# Mutational analysis of a minibinder against a Natronorubrum mannose-6-phosphate isomerase

The target was a cupin-superfamily mannose-6-phosphate isomerase from Natronorubrum.

Target sequence: MDYSVVDPDELEPIEDRDCDLRLVSKSAGLENVAINRFRAEPGEQLPLAYHYHEQQEEAFIVQSGTLHVETPDGEYEVPAGSVFSVRPEAPQRAYNPADAETAVEVFAIGAPAVRGDAVKYEPDDE

Starting binder sequence: SEYRARMEALLALPPSEDQAPLFREKRAVLAELNRSGVSAAEKIEVGELARRFQDKHAPHRLR

In silico complex, binder last:
């Protein structure tokens, strides 16, 4: 199939995540790029934990709400319409704060499309 | 509050290989918290416990 159109809202959400996750690139048959749609209610986070990727770079394209990102360099607030990028080996935790007024909706793009390359990061353990 | 206490109970549990029921309870607490009339300060406090719970119980390599 050379072409496809995917509506994330018609996909089944992935179970056992801290937010609503739809695997867009998998449904589209893309092999080199991971595209996921996240929708996080107040207090939910996109990743399973504060983590870094060994090989994958990521871009978070914020569609609605404000994405908050915890990093060793400080907190970032990413409004709708903006893009947050993360290089390999840079730790981050993207989330919607518990006192937020709305959900945050984000498309995350990662390349290369690898599985098992995300490693938990243990901040502030001293 | 009941939300803080429930989240603290989750945080106190040792990590296990079957996390799904614990993650579901965590999300339920947050959903109930967001429908409640508690202060922004309590929401932030419970949210920080939820963050610590998520980090404590996630595996070293994430799926």
């Amino acid at each position: 199939m050379d072409y496809s159109v995917v509506d994330p809202d018609e996909l089944e959400p992935i179970e056992d995540r801290d937010c609503d996750l739809r695997l867009v690139s998998k449904s589209a048959g893309l092999e080199n790029v991971a595209i996921n749609r996240f929708r996080a209610e107040p207090g939910e986070q996109l990743p399973l934990a504060y983590h870094y990727h060994e090989q994958q770079e990521e871009a978070f394209i914020v569609q609605s709400g404000t994405l908050h990102v915890e990093t060793p360099d400080g907190e970032y607030e990413v409004p709708a319409g903006s893009v947050f990028s993360v290089r390999p080996e840079a730790p981050q935790r993207a989330y919607n704060p518990a006192d937020a007024e709305t959900a945050v909706e984000v498309f995350a793009i990662g390349a290369p499309a690898v599985r098992g390359d995300a490693v938990k990061y243990e901040p502030d353990d001293e | 509050s009941e939300y803080r206490a429930r989240m603290e109970a989750l945080l106190a549990l040792p990590p296990s290989e079957d996390q799904a029921p614990l993650f579901r309870e965590k999300r339920a607490v947050l959903a109930e918290l967001n429908r409640s009339g508690v202060s922004a300060a309590e929401k932030i406090e419970v949210g920080e416990l939820a963050r610590r719970f998520q980090d404590k119980h996630a595996p070293h390599r994430l799926r």

Nothing was measured in the laboratory: both the structures and the effects judged from their interfaces are computer predictions.

## Trial 1: R51A

Binder R51, in helix 3, lay against target R93 despite their shared positive charge. Shortening it to alanine was predicted to be strongly deleterious, and the variant could not be placed reliably on the target. Arginines can stack through their flat guanidinium groups, so the lost packing may have outweighed any relief from repulsion.

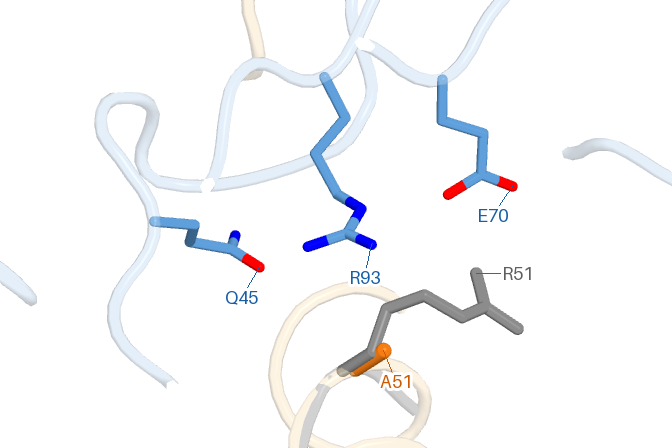
R51A near target Q45, E70 and R93, with the old side chain gray, the new one orange and target residues blue. Here and below, any dashes link polar atoms that lie close in one sampled model; the text follows the consensus of the predictions, so the two can differ.

## Trial 2: R24N

In helix 2, binder R24 only grazed target D16. Asparagine here gave a poorer predicted binder with an uncertain binding mode. So faint a contact hardly explains the loss, although arginine may have supplied a longer-range attraction to the acidic loop around D16.

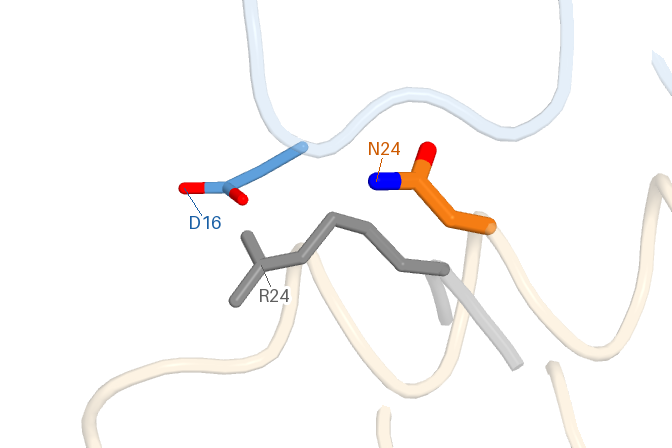
R24N beside target D16.

## Trial 3: A40Y

Binder A40, in helix 3, made marginal contact with target D99. Tyrosine was computed to be highly unfavorable, and no dependable complex emerged. There may have been too little room for a ring beside this target loop.

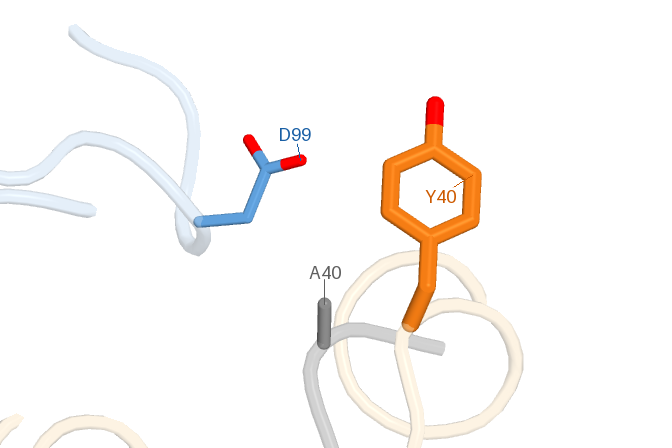
A40Y beside target D99.

## Trial 4: A58Y

In the binder's C-terminal loop, A58 rested on target L48 and hydrogen-bonded through its backbone to target K120. The mutation was predicted to destabilize the complex, leaving the binder's position in doubt. A rigid ring may have been hard to accommodate where the loop ran so close to the target.

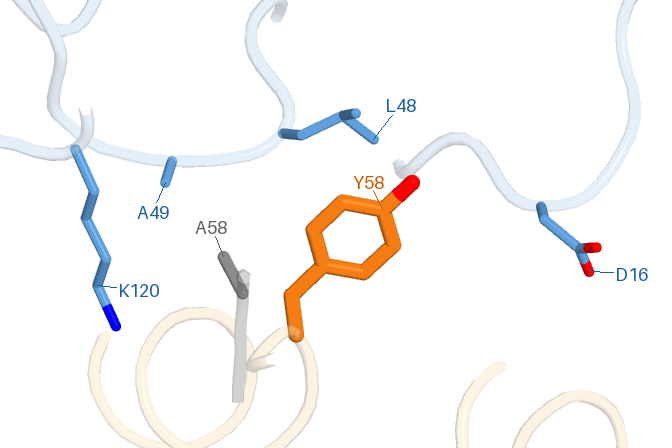
A58Y among target D16, L48, A49 and K120.

## Trial 5: K26H+R51W

Binder K26, in helix 2, formed a salt bridge with target D18, while binder R51 leaned on target R93. The double mutant was a much poorer predicted binder, with no credible docking arrangement. Mostly uncharged histidine would weaken the bridge, and tryptophan would reshape a position that had not tolerated alanine, but their effects could not be separated.

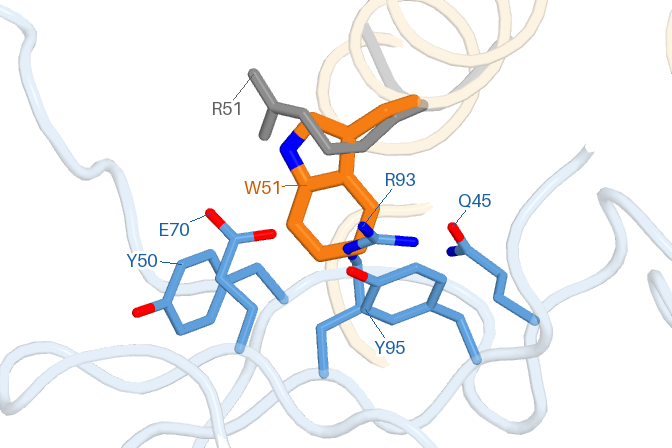
R51W near target Q45, Y50, E70, R93 and Y95.

## Trial 6: R27F+R61H

From helix 2, binder R27 formed a salt bridge with target E44, hydrogen-bonded to the backbone of target R17 and packed against D18 and C19. Binder R61, in the terminal loop, paired with target E54 and bonded to the G116 backbone. Replacing both was predicted to be severely deleterious, and the model found no convincing placement. Neither ring offered arginine's reach or full charge, so either mutation could have been responsible.

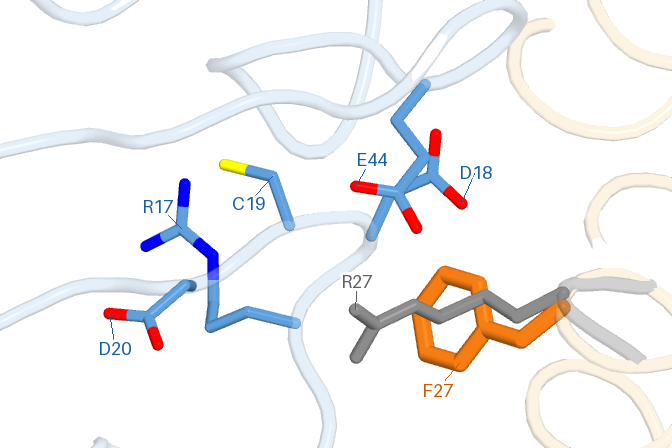
R27F beside target R17, D18, C19, D20 and E44.

## Trial 7: I44H

Binder I44, in helix 3, pressed its hydrophobic side chain against target D99. Histidine was predicted to stabilize the complex substantially, and the variant became the working design.

H44 itself held no persistent contact with the target. Elsewhere, binder R51 gained packing on target Y95 and binder D55 a salt bridge with target R93, while binder K26 and R27 lost packing around target D18. Removing a nonpolar group from beside a carboxylate may have let helix 3 settle better, an indirect benefit.

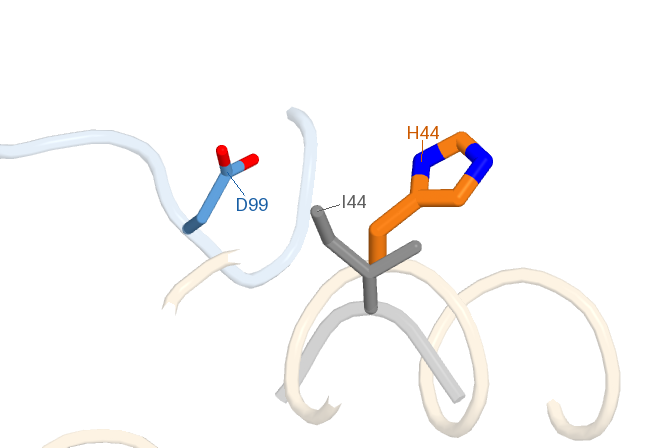
I44H beside target D99.

## Trial 8: Q54N+P59A

Binder Q54, in helix 3, packed against target D18 and Q45 and hydrogen-bonded to the backbone of target L48. In the following binder loop, P59 just brushed target K120. The pair was predicted to be beneficial and joined I44H in the working design.

N54 kept the backbone bond, packed on Q45 and L48, and added a hydrogen bond to D18, while A59 stayed peripheral. Binder R24 gained a salt bridge with target D16, and binder R27 contacts with target R17 and D18, although binder L62 left L48. The shorter amide may have fitted better, or losing proline may have relaxed the loop; neither was tested alone.

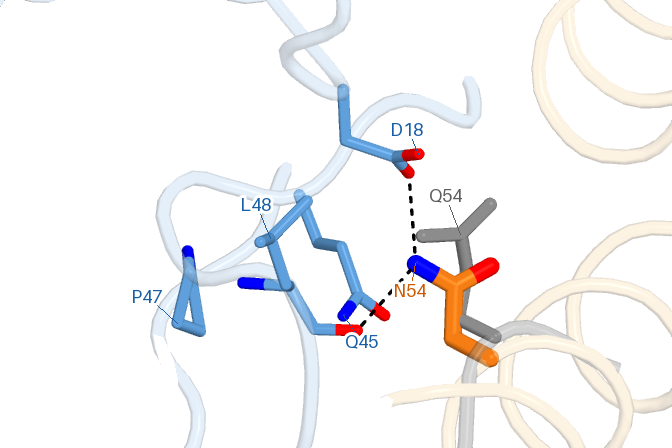
Q54N among target D18, Q45, P47 and L48.

## Trial 9: R63I

The binder's last residue, R63, made a backbone hydrogen bond with target R17, placing two positive side chains close together. Isoleucine was computed to be unfavorable. It retained the bond and packed on target H51 and A118, but binder D55 lost its bond to target Y50 and binder H60 its packing on target V119. The new hydrophobic contacts may have come at the expense of the neighboring loop's fit.

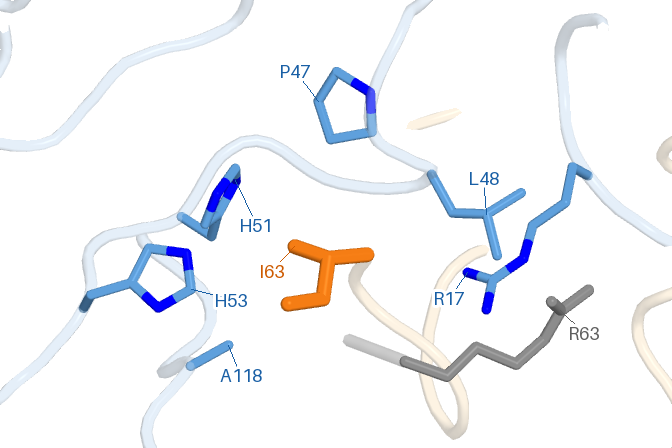
R63I near target R17, P47, L48, H51, H53 and A118.

## Trial 10: D55Q+A58Q

Binder D55, in helix 3, formed a salt bridge with target R93 and hydrogen bonds with target Y50 and K120. Binder A58 still touched target L48 and K120. Together the glutamines were predicted to be neutral, and they were not retained.

Q55 gave up the salt bridge but added a bond to the backbone of target Y121, and Q58 extended its packing to target A49. Binder F23 gained contacts with target D16, R17 and D18, whereas binder R24 lost its salt bridge. Gains and losses apparently balanced.

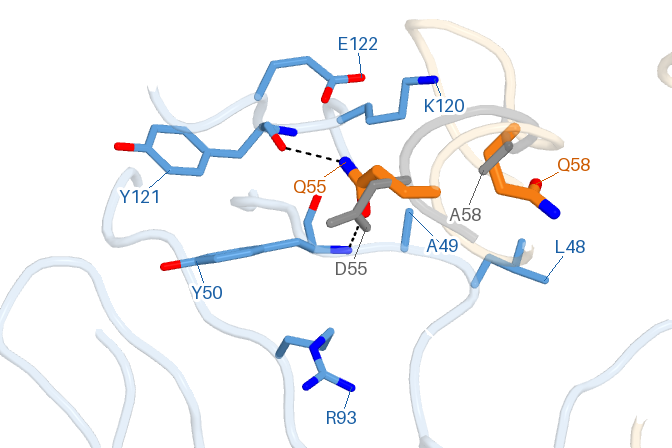
D55Q+A58Q near target L48, A49, Y50, R93, K120, Y121 and E122.

## Trial 11: R24L+R27L

Binder R24 and R27 formed salt bridges with target D16 and E44, respectively, and R27 also engaged target R17, D18 and C19. The two leucines made a poorer predicted binder. L24 had no lasting target contact, and L27 kept only packing on D18. This acidic surface probably preferred positive partners, though the cost of each mutation remained unresolved.

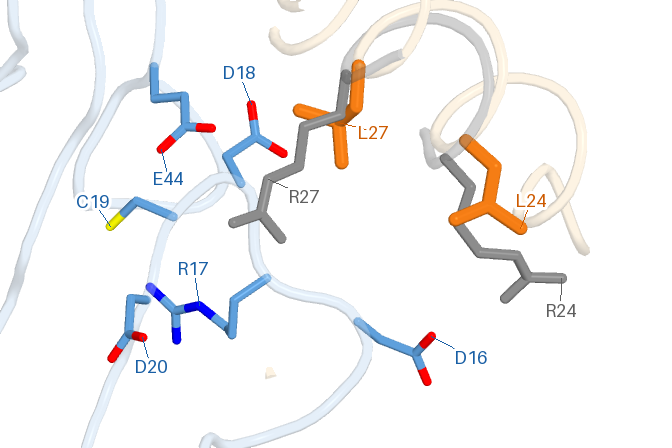
R24L+R27L facing target D16, R17, D18, C19, D20 and E44.

## Trial 12: R51Q+D55L

Binder R51 packed on target R93 and Y95, and one helical turn away, binder D55 paired with the same R93. The combination was predicted to destabilize the complex greatly, and no trustworthy binding mode remained. Losing both of these partners of R93 was a plausible cause, consistent with the earlier sensitivity of position 51.

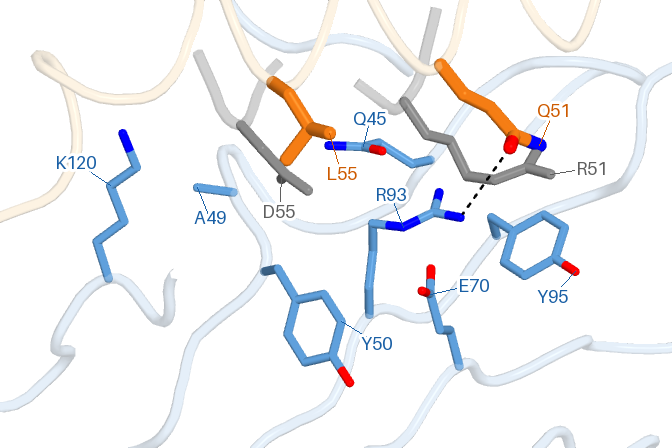
R51Q+D55L near target Q45, A49, Y50, E70, R93, Y95 and K120.

## Trial 13: R61Q

Binder R61 linked the terminal loop to target E54 and the backbone of target G116. Glutamine was computed to be very unfavorable. Q61 made no stable contact, and binder D55, H60 and L62 lost interactions with target Y50, V119 and A118, respectively. The arginine thus appeared to anchor the whole loop, a role that a shorter, neutral side chain could not fill.

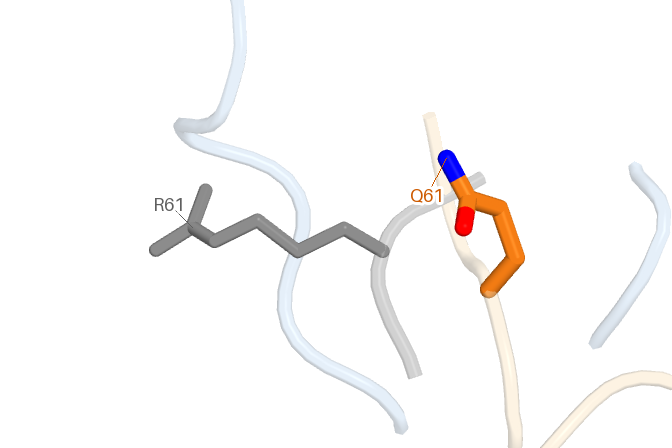
R61Q, with no target residue near enough to be drawn.

## Trial 14: L30Y+R63W

Binder L30, in helix 2, lay on target G43, while binder R63 bonded through its backbone to target R17. The aromatic pair was predicted to be strongly deleterious, and the binder's placement became unreliable. Crowding at either site was possible, but neither could be singled out.

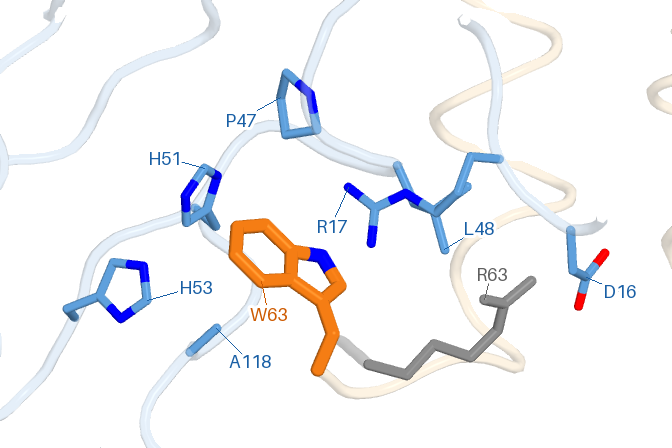
R63W near target D16, R17, P47, L48, H51, H53 and A118.

## Trial 15: A58L

Binder A58 contributed packing on target L48 and a backbone bond to target K120. Leucine was predicted to destabilize the complex. It still touched L48, but the K120 bond disappeared and the binder shifted, separating its R24 from target D16. Since tyrosine had also fared poorly while glutamine was tolerated alongside D55Q, branched or rigid bulk seemed a likelier problem than length.

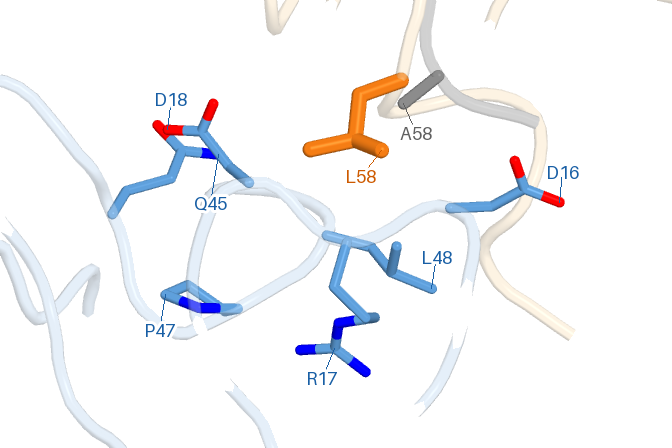
A58L near target D16, R17, D18, Q45, P47 and L48.

## Trial 16: K43H

Binder K43, in helix 3, lay across target A98 and D99. With histidine the design was a far poorer predicted binder and lacked a well-defined position on the target. Lysine's flexible chain and positive charge probably suited this acidic loop better than a short ring, although no salt bridge had been modelled.

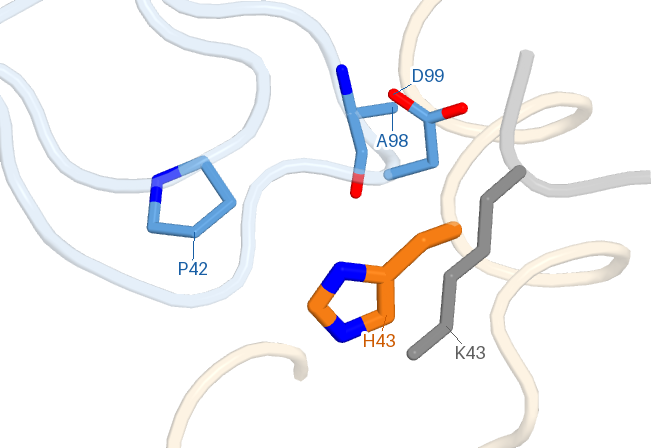
K43H near target P42, A98 and D99.

## Final design and the target's preferences

The best design carried I44H+Q54N+P59A. It was a far better predicted binder than the starting sequence, and its interface was modelled with confidence.

Final binder sequence: SEYRARMEALLALPPSEDQAPLFREKRAVLAELNRSGVSAAEKHEVGELARRFNDKHAAHRLR

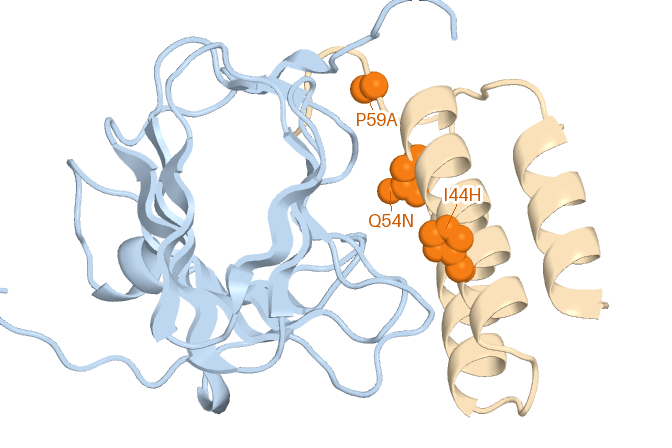
The final complex, with the target pale blue, the binder pale orange and the mutated side chains as orange spheres.

The predictions favored long, positive side chains at binder positions 24, 26 and 27, facing target D16, D18 and E44, although 26 and 27 were changed only in pairs. In helix 3, they favored lysine at 43, histidine over isoleucine at 44, and arginine at 51 against target R93 and Y95. Polar residues suited 54 and 55, with N54 adopted together with A59. In the terminal loop, they favored arginine at 61 for target E54, and alanine at 58 within a stretch whose backbone bonded to target A118 and K120.

The predictions argued against removing the binder's positive charges, even those beside target arginines, and against bulky or hydrophobic replacements at 40, 58 and 63.